# Mutating a minibinder against a Ruminococcus DUF6673 family protein

The target, a DUF6673 family protein from Ruminococcus: MDEINWKTYGVDAESAAFWDKYNAAVKNAVEREKEASPKLESDKIRKYCNDFRIFYADLIGEENAKAVLSDVPDNKRCFDAVYASLLRCIHDQKAEANRRIAGILLKYAPKTRGNGNAAPTV

The starting binder, 93 residues long: SSDDEEADKEIEQLLKIGADAKAKLRKRVYGSKDKTEATVVAIGEEIYDEMMSKLQAIKKKSKRPLGMTITIIAIEFLVLVLDIAVELGLPEL

Predicted complex (target, then binder):
Amino acid sequence: MDEINWKTYGVDAESAAFWDKYNAAVKNAVEREKEASPKLESDKIRKYCNDFRIFYADLIGEENAKAVLSDVPDNKRCFDAVYASLLRCIHDQKAEANRRIAGILLKYAPKTRGNGNAAPTV
Amino acid sequence: SSDDEEADKEIEQLLKIGADAKAKLRKRVYGSKDKTEATVVAIGEEIYDEMMSKLQAIKKKSKRPLGMTITIIAIEFLVLVLDIAVELGLPEL
């Protein structure tokens, strides 16, 4: 599976607007789960994958969601991998932000704090 | 229902992973002479405890999250467990 560049679709862990969309998409997914569950395994898998399609449409818009998911089959493992890649992007952005803040603090500190490490963040 | 049972199995697996990660973190404190490391480990343990408490609360609900929602919870939990382990220098979980 090709790597998805989530940043190009507006994923920004430092953006309130992004988190508003994320939280709304999760809330809508929770509401969809109140629907009756299909009985056949094939229909369960289709519903699972379609629920994620709606989630991404809510999160990054319908056109972007279609682009991200154009080659993703109705397979649970494939959709799990897509979501895991989204979360990895978010967590990488948070880690980079923490390193950036630590670097700024070290640059403007009167002296180093007496150890060889960059100041631990978080 | 069978969906609730599947969700409970996944939650139990996540709780086991969290407990194992916490146990490895505690072993590190027992061998440490560094007060800063002990403080960082204690923060990590508190985060793991809070996350596992939230998972246990899900099991007490009359309806479990299903399908996509349980997957979101599971993947969010696993990513956070790994991120804490990396941040705290635990080489394997």
């Amino acid at each position: 599976m090709d790597e998805i560049n989530w940043k190009t679709y507006g994923v920004d862990a430092e953006s309130a607007a992004f988190w508003d969309k994320y939280n709304a998409a999760v809330k809508n997914a929770v509401e969809r789960e109140k629907e009756a569950s299909p009985k056949l395994e094939s229909d369960k898998i289709r519903k699972y994958c379609n629920d994620f399609r709606i989630f991404y449409a809510d999160l990054i818009g319908e056109e972007n969601a279609k682009a991200v998911l154009s080659d993703v089959p109705d397979n649970k493992r494939c959709f799990d991998a897509v979501y895991a890649s989204l979360l990895r992007c978010i967590h990488d952005q948070k880690a980079e932000a923490n390193r950036r803040i630590a670097g700024i603090l070290l640059k403007y500190a009167p002296k180093t704090r007496g150890n060889g490490n960059a100041a631990p963040t978080v | 229902s069978s969906d609730d049972e599947e969700a409970d199995k996944e939650i139990e697996q996540l709780l086991k992973i969290g407990a194992d990660a916490k146990a490895k973190l505690r072993k590190r404190v027992y061998g440490s002479k560094d007060k800063t490391e002990a403080t960082v480990v204690a923060i990590g343990e508190e985060i793991y405890d809070e996350m596992m408490s939230k998972l246990q609360a899900i099991k007490k609900k009359s309806k479990r999250p299903l399908g996509m929602t349980i997957t979101i919870i599971a993947i969010e939990f696993l990513v956070l467990v790994l991120d804490i382990a990396v941040e705290l220098g635990l080489p394997e979980l």

The site is mostly helical. The target offers a hydrophobic surface around Tyr48, Phe52, Tyr83 and Leu87, flanked by Glu33 and His91. The binder lays its third helix along it, with hydrogen bonds to both flanking residues. All structures and binding outcomes here are computed predictions, not measurements. Each variant is built on the baseline, the best design so far, and compared with it.

## Glu37Leu/Met68Phe

Does Glu37Leu/Met68Phe weaken predicted binding? No, it strengthens it greatly, and this variant becomes the baseline. Early in helix 3, Phe68 keeps methionine's contacts with target Ala29, Asp51, Phe52 and Phe55, adding packing and a backbone hydrogen bond with Glu33. The binder shifts, bringing helix 1 against target Val30 and Lys34. Position 37, in helix 2, has no lasting target contact before or after, but neither mutation can be credited alone.

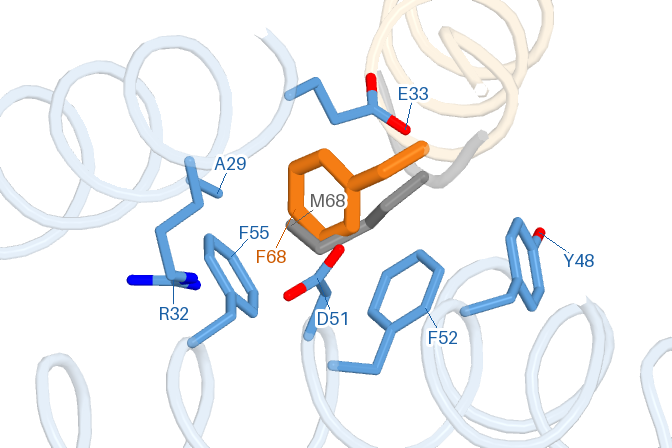
Met68Phe, with the old side chain gray, the new one orange, and target residues including Glu33 and Phe52 blue. Throughout, dashed lines are the polar contacts of just the one model drawn; some don't hold up in repeat predictions, and the text doesn't count them.

## Leu66Ala/Ile72Ala

Would you keep Leu66Ala/Ile72Ala or drop it? Drop it; predicted binding suffers badly. In the baseline, loop residue Leu66 bonds through its backbone to target Glu33, while Ile72 in helix 3 rests against target Phe52 and Tyr83. The variant cannot be placed reliably, so lost hydrophobic packing is only a plausible explanation.

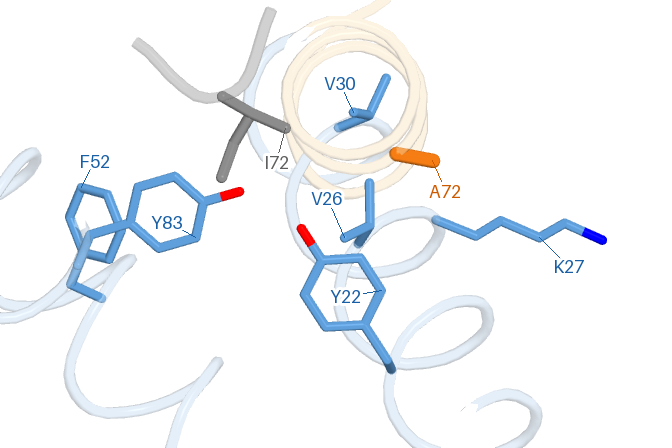
Ile72Ala overlaid on the baseline pose, near target Phe52 and Tyr83.

## Gly67Ser/Asp83Gly

Does Gly67Ser/Asp83Gly bring stronger predicted binding than the baseline's? No, it weakens sharply. Ser67, at the start of helix 3, retains the backbone bond to target Glu33 and meets Tyr48. Farther along, removing the binder's Asp83 side chain sacrifices a hydrogen bond to target His91 and a salt bridge with Lys94. Either mutation could be responsible.

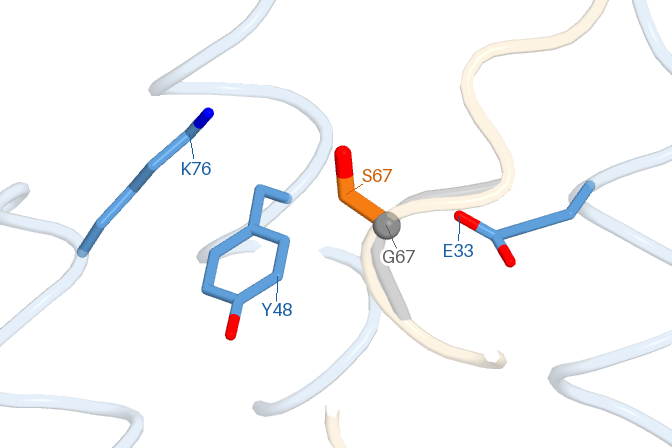
Gly67Ser beside target Glu33, Tyr48 and Lys76.

## Phe68His

Does Phe68His weaken modelled binding? No, it looks unaffected, and the baseline stays. Histidine preserves phenylalanine's contacts and adds target Tyr48, while binder Ile72 loses target Phe52. A more polar ring apparently fits this partly charged pocket too.

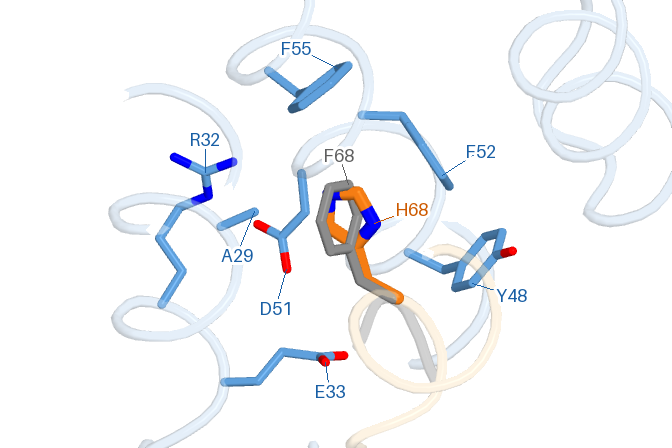
Phe68His among target Glu33, Tyr48, Asp51 and Phe52.

## Ile72Leu/Glu87Asp

Should Ile72Leu/Glu87Asp be kept or dropped? Drop it; computed binding is far weaker. Leu72 still meets target Tyr83 but trades Phe52 for Val26. Late in helix 3, Asp87 only grazes target Asn98, where glutamate had no stable contact. Isoleucine's branching may fit better, though the pairing leaves that uncertain.

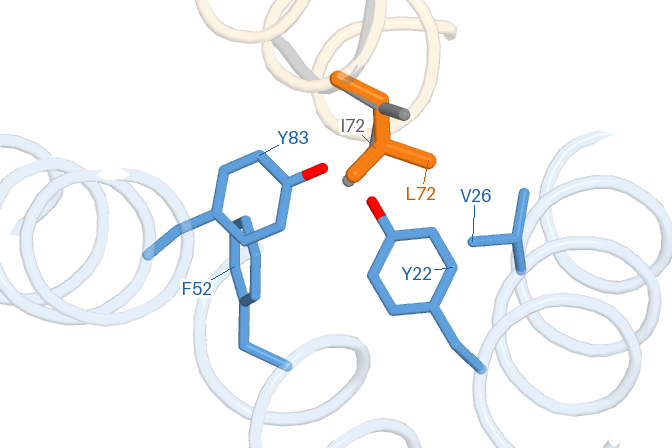
Ile72Leu with target Val26, Phe52 and Tyr83.

## Ala7Val

Is Ala7Val predicted to bind more strongly than the baseline? No, binding is expected to weaken. Both versions of this helix 1 residue lie against target Lys34, and binder Arg64 gains contact with target Ala36. These contacts do not explain the loss.

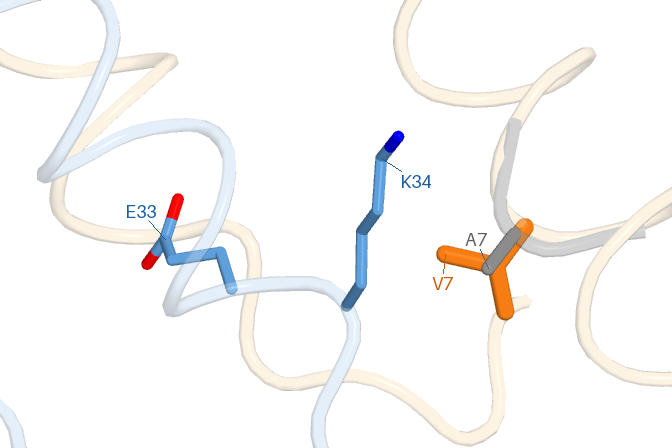
Ala7Val next to target Glu33 and Lys34.

## Leu66Arg/Val86Leu

Does Leu66Arg/Val86Leu weaken predicted binding? Yes, severely. The variant puts a charge in the loop that bonds to target Glu33 and enlarges a helix 3 residue that sat against target His91 and Ala95. No dependable bound structure emerges, leaving the cause unresolved.

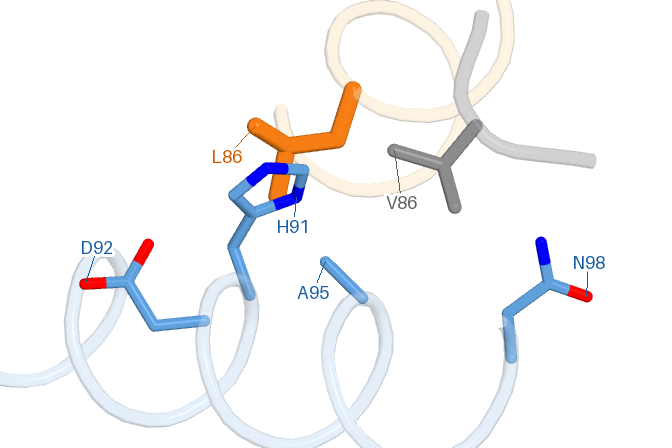
Val86Leu superimposed on the baseline pose, near target His91 and Ala95.

## Ile75Glu

Would you keep Ile75Glu or drop it? Either way; predicted binding hardly shifts, so the baseline stands. Midway along helix 3, isoleucine touches target Tyr83, Ala84 and Leu87, whereas glutamate retains only Tyr83. Binder Ile72 also loses target Phe52. Why the reduced packing is tolerated is unclear.

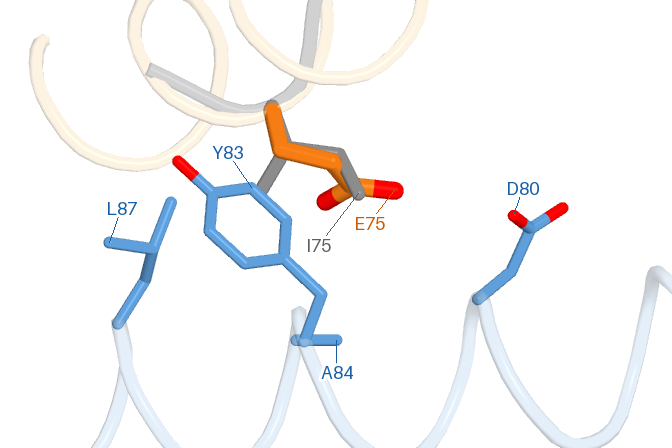
Ile75Glu facing target Asp80, Tyr83, Ala84 and Leu87.

## Ile72Phe

Does Ile72Phe improve on the baseline's computed binding? No, it weakens it. The ring leaves target Phe52 and Tyr83 for Val26, and binder Phe68 loses packing against target Glu33 and Asp51. Phenylalanine seems too bulky for the space isoleucine fills.

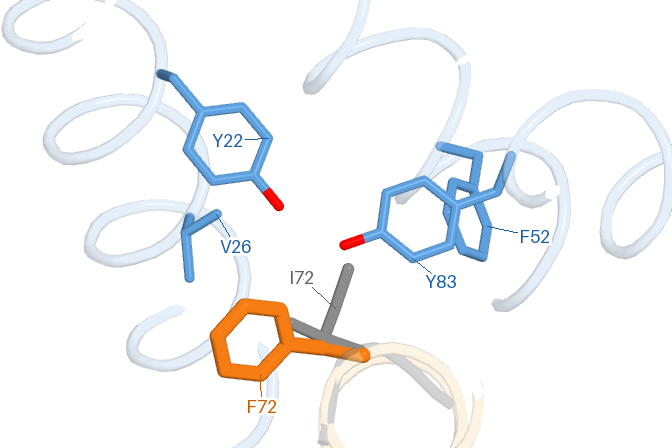
Ile72Phe amid target Val26, Phe52 and Tyr83.

## Gly67Asn

Does Gly67Asn weaken predicted binding? Yes, it does. Asparagine keeps the backbone bond to target Glu33 and, like serine, adds contact with Tyr48. Glycine may suit this helix entrance because it allows a close approach, or backbone angles that other residues resist.

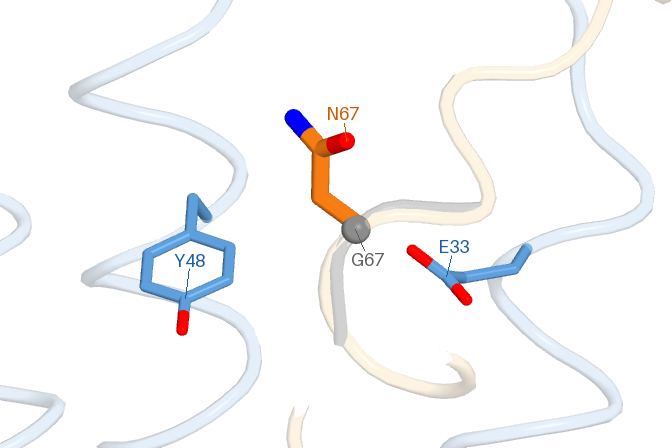
Gly67Asn alongside target Glu33 and Tyr48.

## Phe68Tyr/Leu93Tyr

Is Phe68Tyr/Leu93Tyr one to keep or drop? Drop it; modelled binding suffers. Tyr68 gains hydrogen bonds to target Arg32 and the Ala29 backbone, and exchanges Phe55 for Tyr48. At the binder's tail, Tyr93 loses leucine's faint contact with target Arg88. Burying a hydroxyl may cost more than its bonds repay, but that effect is not isolated.

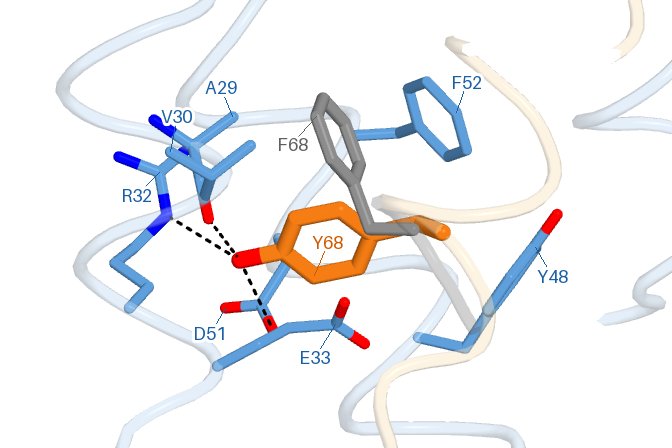
Phe68Tyr with target Ala29, Arg32 and Tyr48.

## Ile11Met/Glu87Lys

Does Ile11Met/Glu87Lys give stronger predicted binding than the baseline? No, it is much weaker. Met11 in helix 1 keeps target Val30 and Lys34 and adds Glu33, while Lys87 merely brushes target Asn98. The charge reversal might matter, but the contacts offer no clear cause.

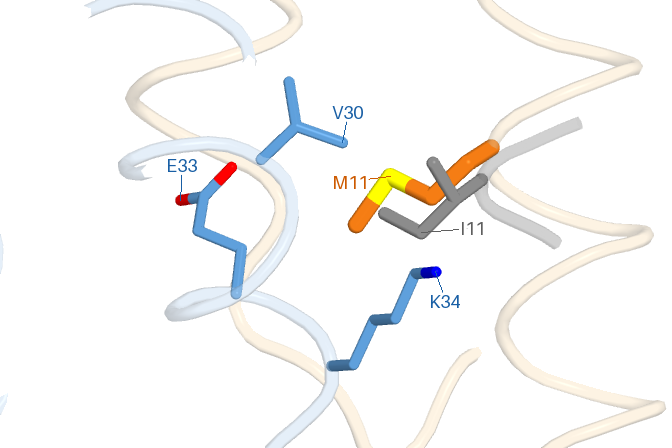
Ile11Met beside target Val30, Glu33 and Lys34.

## Ile11Ala/Leu82Lys

Does Ile11Ala/Leu82Lys weaken computed binding? Yes, it does. Ala11 gives up most of isoleucine's contact with target Val30 and Lys34. Lys82 in helix 3 lies against target His91 as leucine did, but its charge may be unwelcome with target Lys94 nearby.

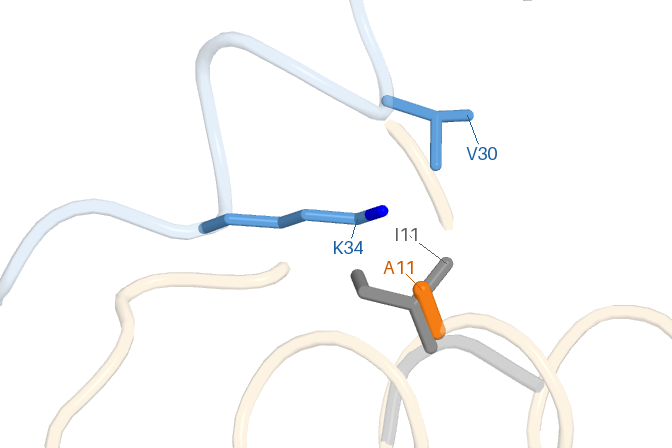
Ile11Ala opposite target Val30 and Lys34.

## Ile11Ala/Val86Ser

Would you keep Ile11Ala/Val86Ser or drop it? Keep it; predicted binding improves, and both mutations enter the baseline. Ala11 again loses most of its contact. Ser86 only skims target His91, Ala95 and Asn98, where valine pressed on the first two, and binder Glu92 gains a hydrogen bond to target His91. The smaller serine may make room for that bond. Since the previous variant shares Ile11Ala, the partner mutations account for the difference, while alanine's own effect remains unknown.

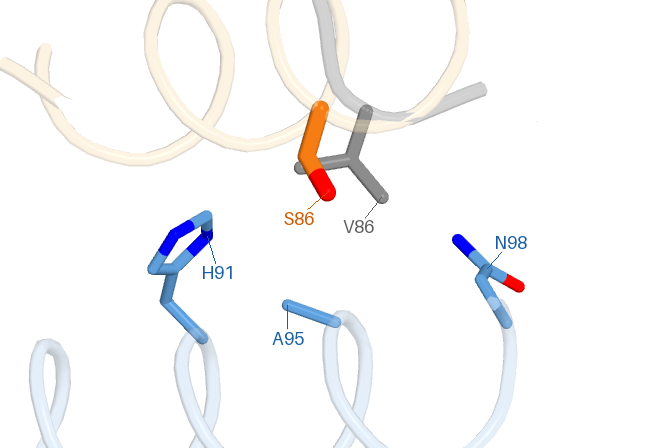
Val86Ser near target His91, Ala95 and Asn98.

## Phe68Leu

Does Phe68Leu bring stronger modelled binding than the baseline's? Yes, it does, and this variant becomes the baseline. Leucine retains target Glu33, Asp51 and Phe52, releases Ala29 and Phe55, and picks up Tyr48. Binder Ile72 moves from target Phe52 to Val26. Histidine also reached Tyr48 without a gain, so leucine's compact, nonpolar shape is the likelier advantage.

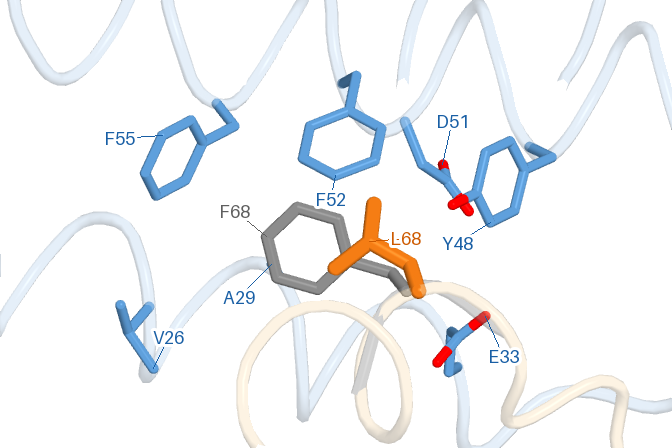
Phe68Leu among target Glu33, Tyr48, Asp51 and Phe52.

## Gly67Tyr/Glu87Asn

Does Gly67Tyr/Glu87Asn weaken predicted binding? Yes, by a wide margin. Tyr67 keeps the backbone bond to target Glu33 and reaches Lys44 and Tyr48, but binder Arg64 loses target Glu35. Position 87 grazes target Asn98 before and after. The ring may disturb the adjoining loop, though Asn87 could contribute.

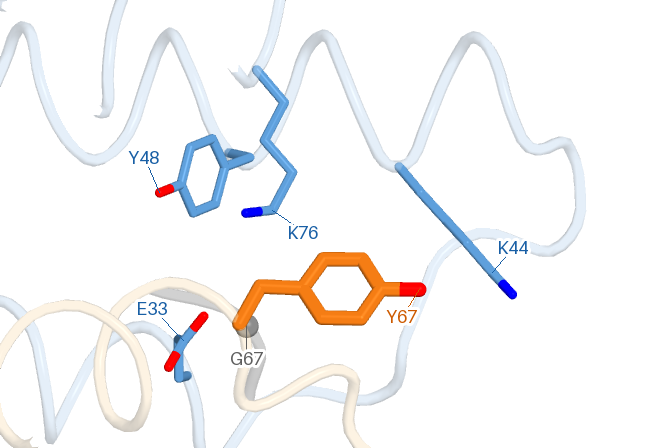
Gly67Tyr with target Glu33, Lys44 and Tyr48.

## Gly67Trp

Should Gly67Trp be kept or dropped? Drop it; computed binding suffers. Tryptophan preserves the backbone bond to target Glu33 and spreads over Lys44, Ile45, Tyr48 and Lys76. Even this much added surface apparently cannot make up for losing glycine's small size or flexibility.

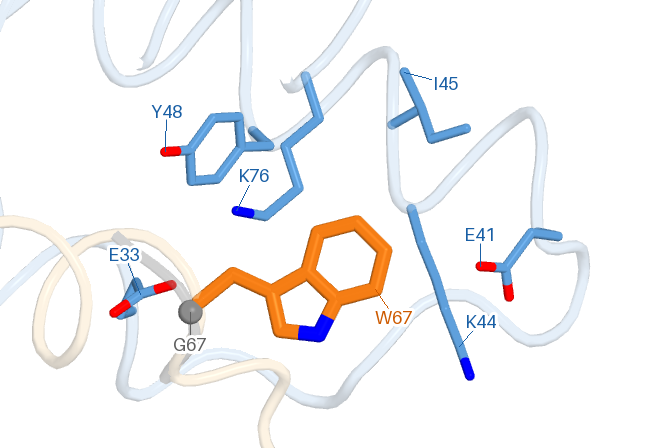
Gly67Trp against target Lys44, Ile45, Tyr48 and Lys76.

## Thr71Ile/Leu82Glu

Does Thr71Ile/Leu82Glu strengthen predicted binding? No; it roughly matches the baseline, which is retained. In helix 3, Ile71 exchanges threonine's hydrogen bond to target Tyr48 for packing against Phe52 and Asp80. Glu82 stays against target His91, and binder Glu76 loses target Leu87. Gains and losses may cancel.

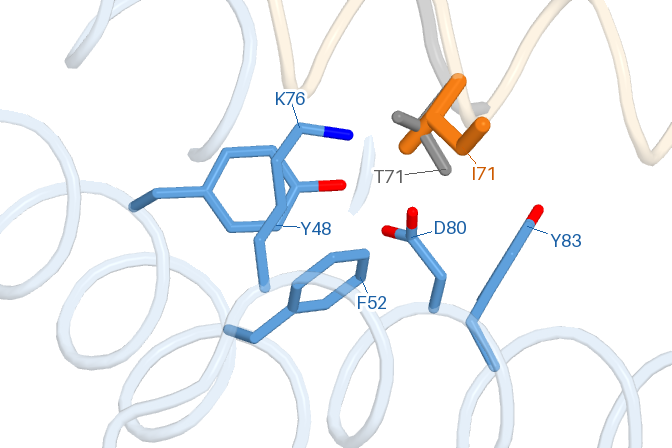
Thr71Ile beside target Tyr48, Phe52 and Asp80.

## Ile11Ala/Glu37Leu/Met68Leu/Val86Ser

The best design overall carries these four mutations. Its interface is modelled with confidence, and it is predicted to bind far better than the starting binder.

Its sequence: SSDDEEADKEAEQLLKIGADAKAKLRKRVYGSKDKTLATVVAIGEEIYDEMMSKLQAIKKKSKRPLGLTITIIAIEFLVLVLDIASELGLPEL

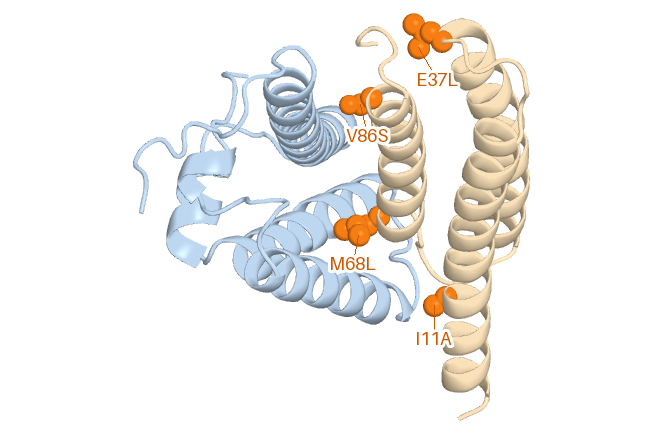
The final complex, with the target pale blue, the binder pale orange and the mutated side chains as orange spheres.

## What this target wants

The predictions favor a helix anchored at both ends. At one end, the backbone of binder residues 66 to 69 hydrogen-bonds to target Glu33, whose negative charge suits a helix's amino end. At the other, binder Asp83 and Glu92 bond to target His91, and Asp83 also pairs with target Lys94. Between them, binder Leu68, Ile72, Ile75 and Val79 cover the hydrophobic surface. From helix 1, Asp8 adds a salt bridge to target Lys34.

On the binder, the predictions favor glycine at 67, leucine over phenylalanine at 68, isoleucine at 72 and alanine over valine at 7. Serine at 86 is favored in combination with alanine at 11. Glutamate at 75 is tolerated, as is Thr71Ile/Leu82Glu.

They discourage adding a side chain at 67 or a ring at 72. Replacing Leu66, Asp83 or Glu87, or introducing Tyr68, Lys82 or Leu86, also calls for caution, although that evidence comes only from paired mutations. At this site, fit appears to matter more to predicted binding than extra contacts do.